Client: A tyrosine on a strand, grouped with a phenylalanine and a tryptophan, marks this site on the Activator of Hsp90 ATPase homologue 1/2-like C-terminal domain-containing protein.

The target is: METTDKQTFGIYHTFWIRSTISKVFSAISSPEQLILWWPQKCSGKPEIGESYNFYFTPEYDWFGTVSKVEENKAFHIKMVDSDKDWDPTSFGFELEEDGTMVKVSFWHKGWENQNEHFKISSYCWAILLQGLKNYLEKGEVLPFEERS

My starting nanobody is: EVQLLESGGGEVQPGGSLRLSCAASGFTLGYYPMSWYRQAPGKQREWVSTIKIMGLKLYAESVKGRFTISRDNAKNTLYLQMSSLRAEDTAVYYCAKAPLIIGPKPDNEDLYDYWGQGTLVTVKP

Consultant: That is target Tyr60, and the site also includes helical surfaces and an acidic C-terminal stretch. Numbering is sequential along each chain, with no antibody scheme. All structures and binding outcomes here are computed rather than measured.

Client: What is the expected outcome of p.Lys52Tyr in the nanobody's CDR2?

Consultant: Binding is likely impaired. Lys52 hydrogen-bonds to the backbone of target Glu145 and Ser148, which a rigid ring may struggle to reproduce. The mutant has no reliable pose to confirm this.

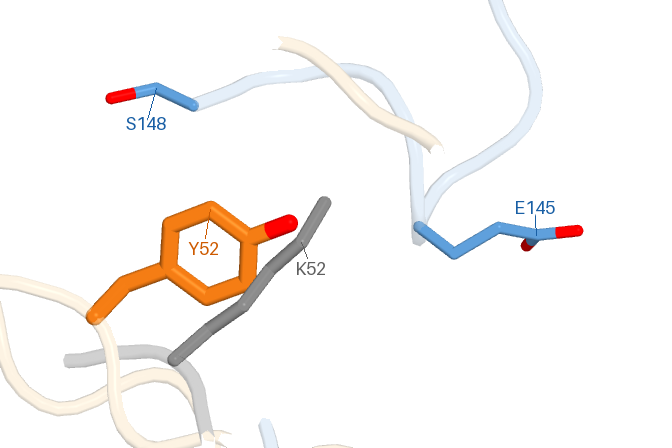
The p.Lys52Tyr mutation, with the old side chain gray, the new one orange, and target Glu145 and Ser148 blue. In every panel, a dashed line is a polar contact in that particular model; the text follows the consensus of the predictions, so the two can differ.

Client: What is your verdict on p.Pro104Arg in CDR3?

Consultant: Favourable; predicted binding goes up, and this becomes the baseline. Proline rests against target Glu146, whereas arginine only grazes it. Contacts don't explain the gain, though attraction to that acidic stretch might.

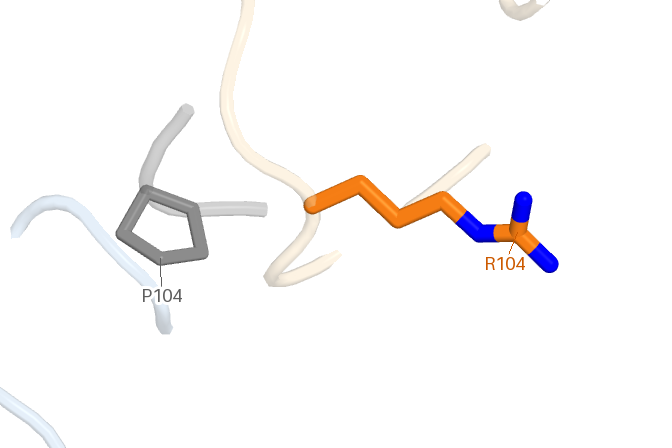
The p.Pro104Arg mutation, with the old binder laid onto the new pose.

Client: How does p.Gly55Tyr in CDR2 compare with that baseline?

Consultant: Its predicted affinity falls far short. Glycine brushes target Thr57 and Tyr60, and the mutant cannot be placed confidently. A ring may crowd the strand or strain the binder's loop.

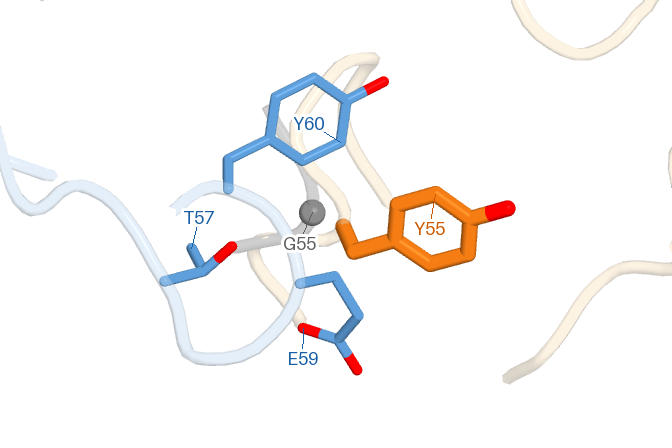
The p.Gly55Tyr mutation beside target Thr57, Glu59 and Tyr60.

Client: What should I expect from p.Lys105Tyr in CDR3?

Consultant: Likely comparable binding, so Lys105 stays. Neither side chain touches the target steadily, although binder Leu56 loses its contact with target Phe144.

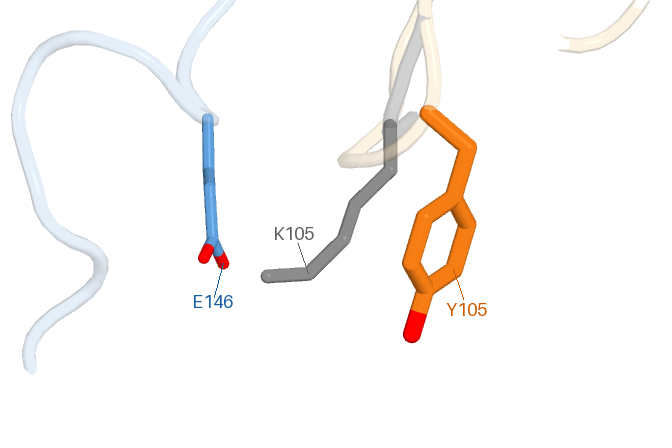
The p.Lys105Tyr mutation with target Glu146.

Client: How do you judge p.Met54Gly in CDR2?

Consultant: Very unfavourable; predicted binding drops sharply. Methionine nestles against target Phe56, Tyr60 and Trp62, while its backbone hydrogen-bonds to target Thr57. Glycine yields no dependable pose, presumably because nothing fills that aromatic cluster.

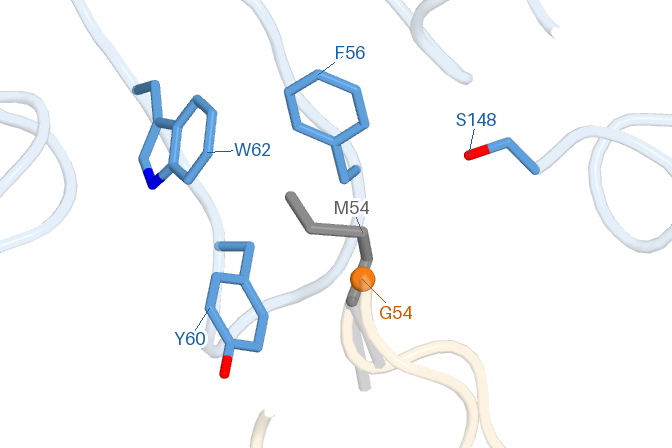
The p.Met54Gly mutation with target Phe56, Tyr60, Trp62 and Ser148.

Client: How does p.Gly55Phe measure up?

Consultant: It falls short in predicted affinity. Phenylalanine replaces glycine's light touch with packing against target Glu59 and Tyr60, and binder Leu100 gains contact with target Cys124. However, the binder's framework Arg71 loses its hydrogen bond to Tyr60, which may outweigh the added packing.

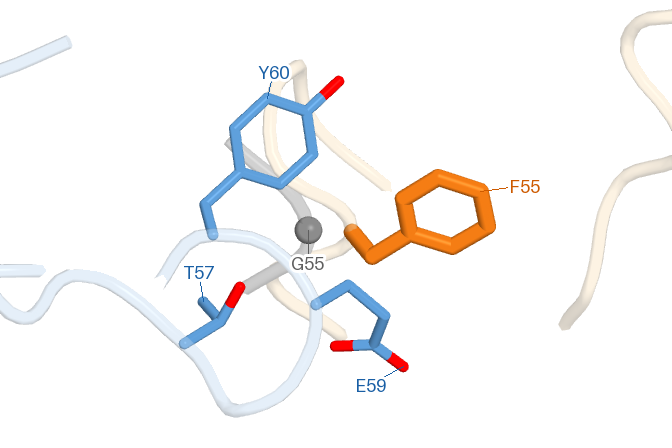
The p.Gly55Phe mutation beside target Thr57, Glu59 and Tyr60.

Client: What is the forecast for p.Lys105Asn?

Consultant: Binding is likely comparable, and the baseline stands. Like lysine, asparagine makes no lasting target contact, so this position's charge seems dispensable.

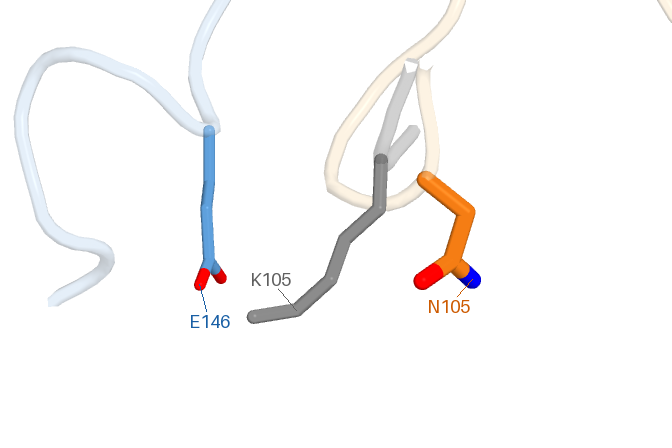
The p.Lys105Asn mutation with target Glu146.

Client: Your verdict on p.Lys52Gly?

Consultant: Strongly unfavourable for modelled binding. In this baseline, lysine hydrogen-bonds to the backbone of target Glu145. Glycine has no side chain to reach it, and no convincing pose emerges.

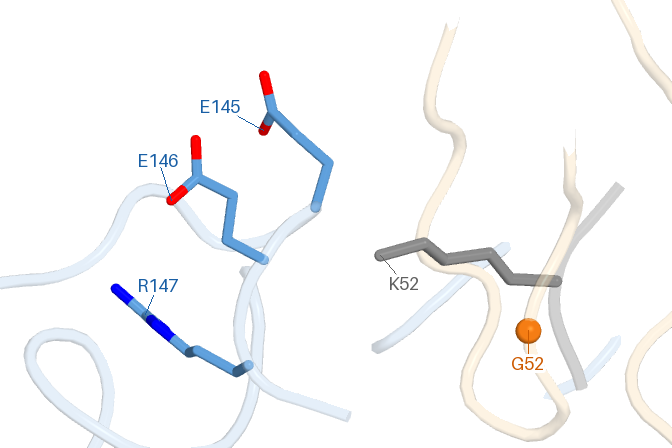
The p.Lys52Gly mutation with target Glu145, Glu146 and Arg147.

Client: How does p.Tyr32Arg in CDR1 compare?

Consultant: It closely matches the baseline's predicted affinity. Tyrosine hydrogen-bonds to target Glu116 and leans on target Ile120, while arginine forms a salt bridge with Glu116. The trade appears even, and Tyr32 stays.

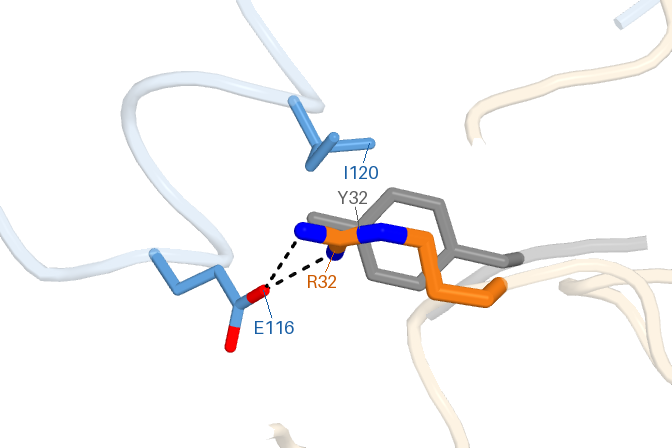
The p.Tyr32Arg mutation beside target Glu116 and Ile120.

Client: What do you expect of p.Tyr31Gln, next door?

Consultant: Binding is likely much impaired. Tyrosine lies across target Glu116, His117 and Ile120 on a helix. Polar glutamine may cover that surface poorly in this baseline, but its placement is too uncertain to tell.

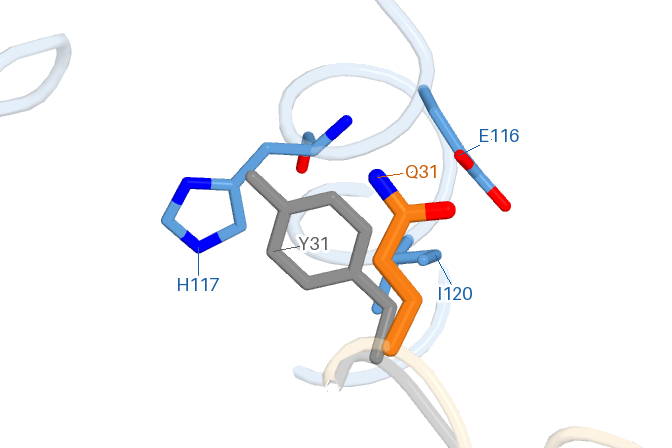
The p.Tyr31Gln mutant laid onto the earlier design's pose, with target Glu116, His117 and Ile120.

Client: How do you rate p.Gly30Lys, also in CDR1?

Consultant: Favourable; predicted binding rises, and Lys30 joins Arg104 in the baseline. Glycine has no steady contact, while lysine just reaches target Tyr60 and Asp83. Such faint contacts explain little, though the aspartate's opposite charge may help.

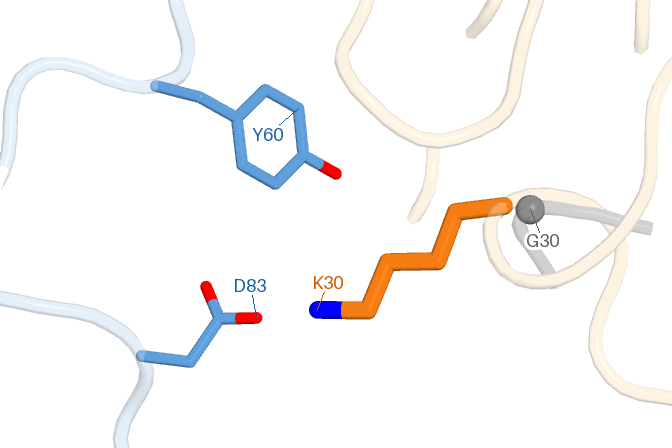
The p.Gly30Lys mutation with target Tyr60 and Asp83.

Client: Where does p.Ile101Pro in CDR3 stand against that baseline?

Consultant: It outperforms it in predicted affinity and is carried forward. Isoleucine only skims target Ser148, whereas proline sits against target Ile120, Tyr123, Ile127 and Ser148. Binder Ile53 also gains contact with Ile120 as binder Tyr32 loses it. The compact ring plausibly shapes the loop to fit this hydrophobic helical face.

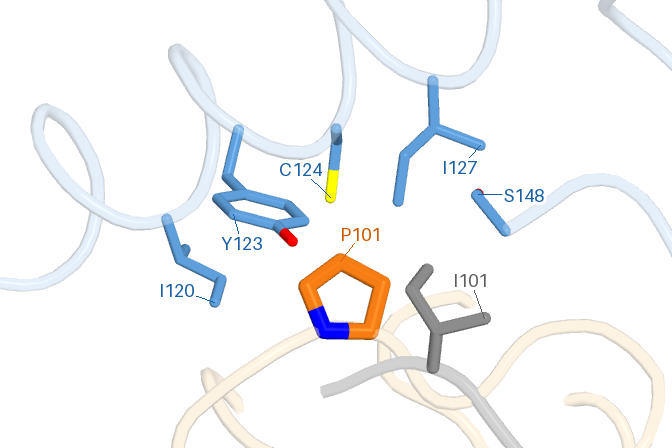
The p.Ile101Pro mutation with target Ile120, Tyr123, Cys124, Ile127 and Ser148.

Client: What is the outlook for p.Ile53Trp in CDR2?

Consultant: Binding is likely impaired. Isoleucine contacts target Ile120, and tryptophan adds target His117 and Cys124. The extra contacts don't explain the decline; perhaps the bulk disturbs the surrounding fit.

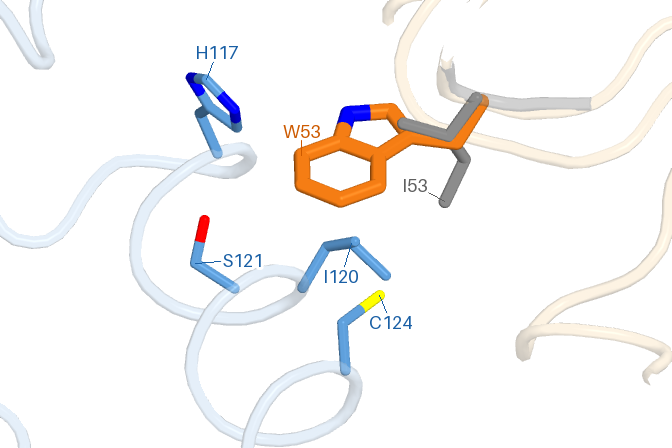
The p.Ile53Trp mutation with target His117, Ile120, Ser121 and Cys124.

Client: What verdict does p.Met54Phe get?

Consultant: Unfavourable; computed binding goes down. Phenylalanine keeps methionine's aromatic partners and backbone hydrogen bond, and binder Ile53 gains a backbone hydrogen bond to target Tyr60. That leaves the loss unexplained, though flexible methionine may fit between the rings more comfortably.

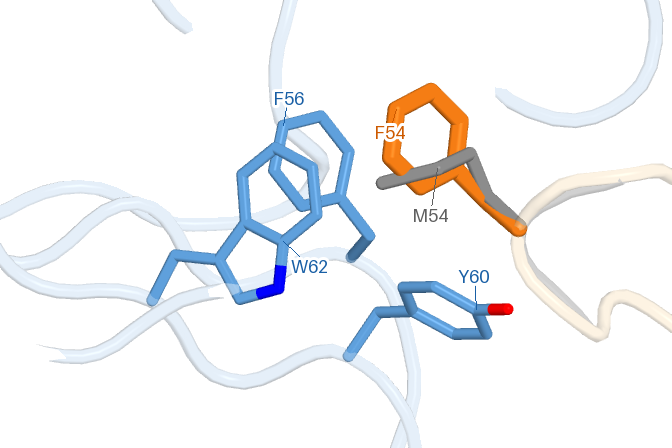
The p.Met54Phe mutation with target Phe56, Tyr60 and Trp62.

Client: How does p.Lys52Tyr compare when made on the current baseline?

Consultant: It falls far short in predicted affinity. Tyrosine rests on target Glu145 but lacks lysine's hydrogen bonds to the target backbone at Glu145 and Ser148. Binder Ile53 also loses target Ile120. Packing apparently cannot replace those bonds.

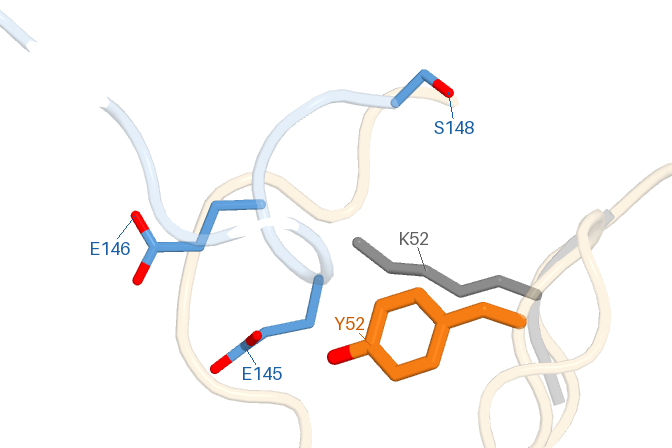
The p.Lys52Tyr mutation with target Glu145, Glu146 and Ser148.

Client: What outcome do you expect for p.Met54Ile?

Consultant: Likely weaker binding. Isoleucine retains target Phe56 and Tyr60 and the backbone bond to target Thr57, but misses Trp62, probably because its branched chain is shorter. Binder Arg71 also loses its bond to Tyr60, and binder Pro101 its contact with target Tyr123.

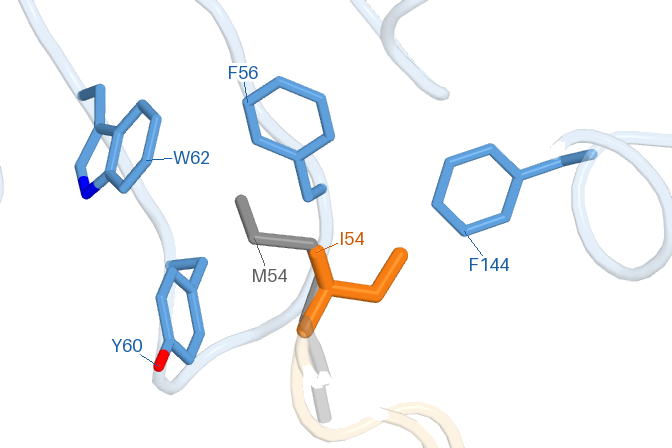
The p.Met54Ile mutation with target Phe56, Tyr60, Trp62 and Phe144.

Client: How do you judge p.Tyr31Thr?

Consultant: Neutral; predicted binding is flat, so Tyr31 stays. Tyrosine now contacts only target His117. Threonine meets target Glu116 instead, and binder Tyr32 regains target Ile120, possibly compensating. A ring therefore seems unnecessary here in this baseline.

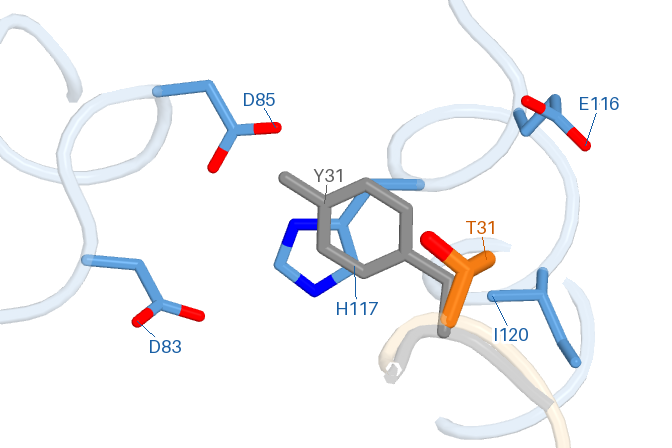
The p.Tyr31Thr mutation with target Asp83, Asp85, Glu116, His117 and Ile120.

Client: Which design ranks highest overall?

Consultant: The mutant p.Gly30Lys + p.Ile101Pro + p.Pro104Arg is predicted to bind far better than the start, with moderate confidence in its interface.

Its sequence is: EVQLLESGGGEVQPGGSLRLSCAASGFTLKYYPMSWYRQAPGKQREWVSTIKIMGLKLYAESVKGRFTISRDNAKNTLYLQMSSLRAEDTAVYYCAKAPLPIGRKPDNEDLYDYWGQGTLVTVKP

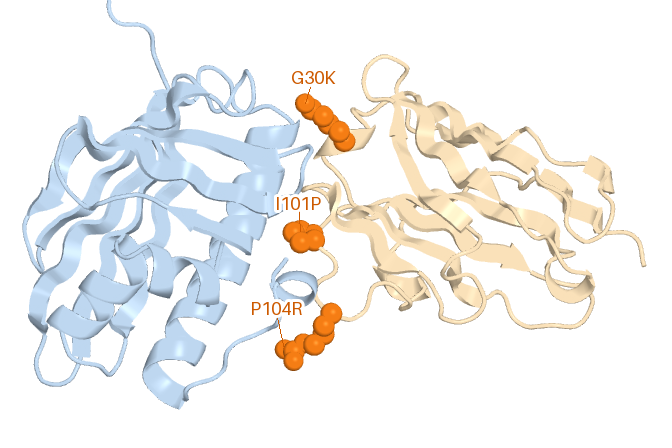
The whole final complex, with the target pale blue, the binder pale orange, and side chains that differ from the start as orange spheres.

Client: What does this target want from a binder?

Consultant: The predictions favour a CDR2 with Lys52 donating hydrogen bonds to the target's C-terminal backbone, and long, flexible Met54 against target Phe56, Tyr60 and Trp62. Beside them, the binder does best with moderately sized Ile53 and tiny Gly55, while its Arg71 engages target Glu59 and Tyr60.

On the helical face, the models favour compact, nonpolar Pro101 in the binder, and accept either tyrosine or arginine at position 32 as a partner for target Glu116. They also prefer positive side chains at binder positions 30 and 104, near target Asp83 and Glu146. Position 105 tolerates both replacements, while position 31 accepts threonine in one baseline but fares badly with glutamine in another.

They argue against aromatic rings at binder positions 52 through 55, and against shortening Lys52 or Met54. In that loop, added contacts alone do not mean better predicted binding.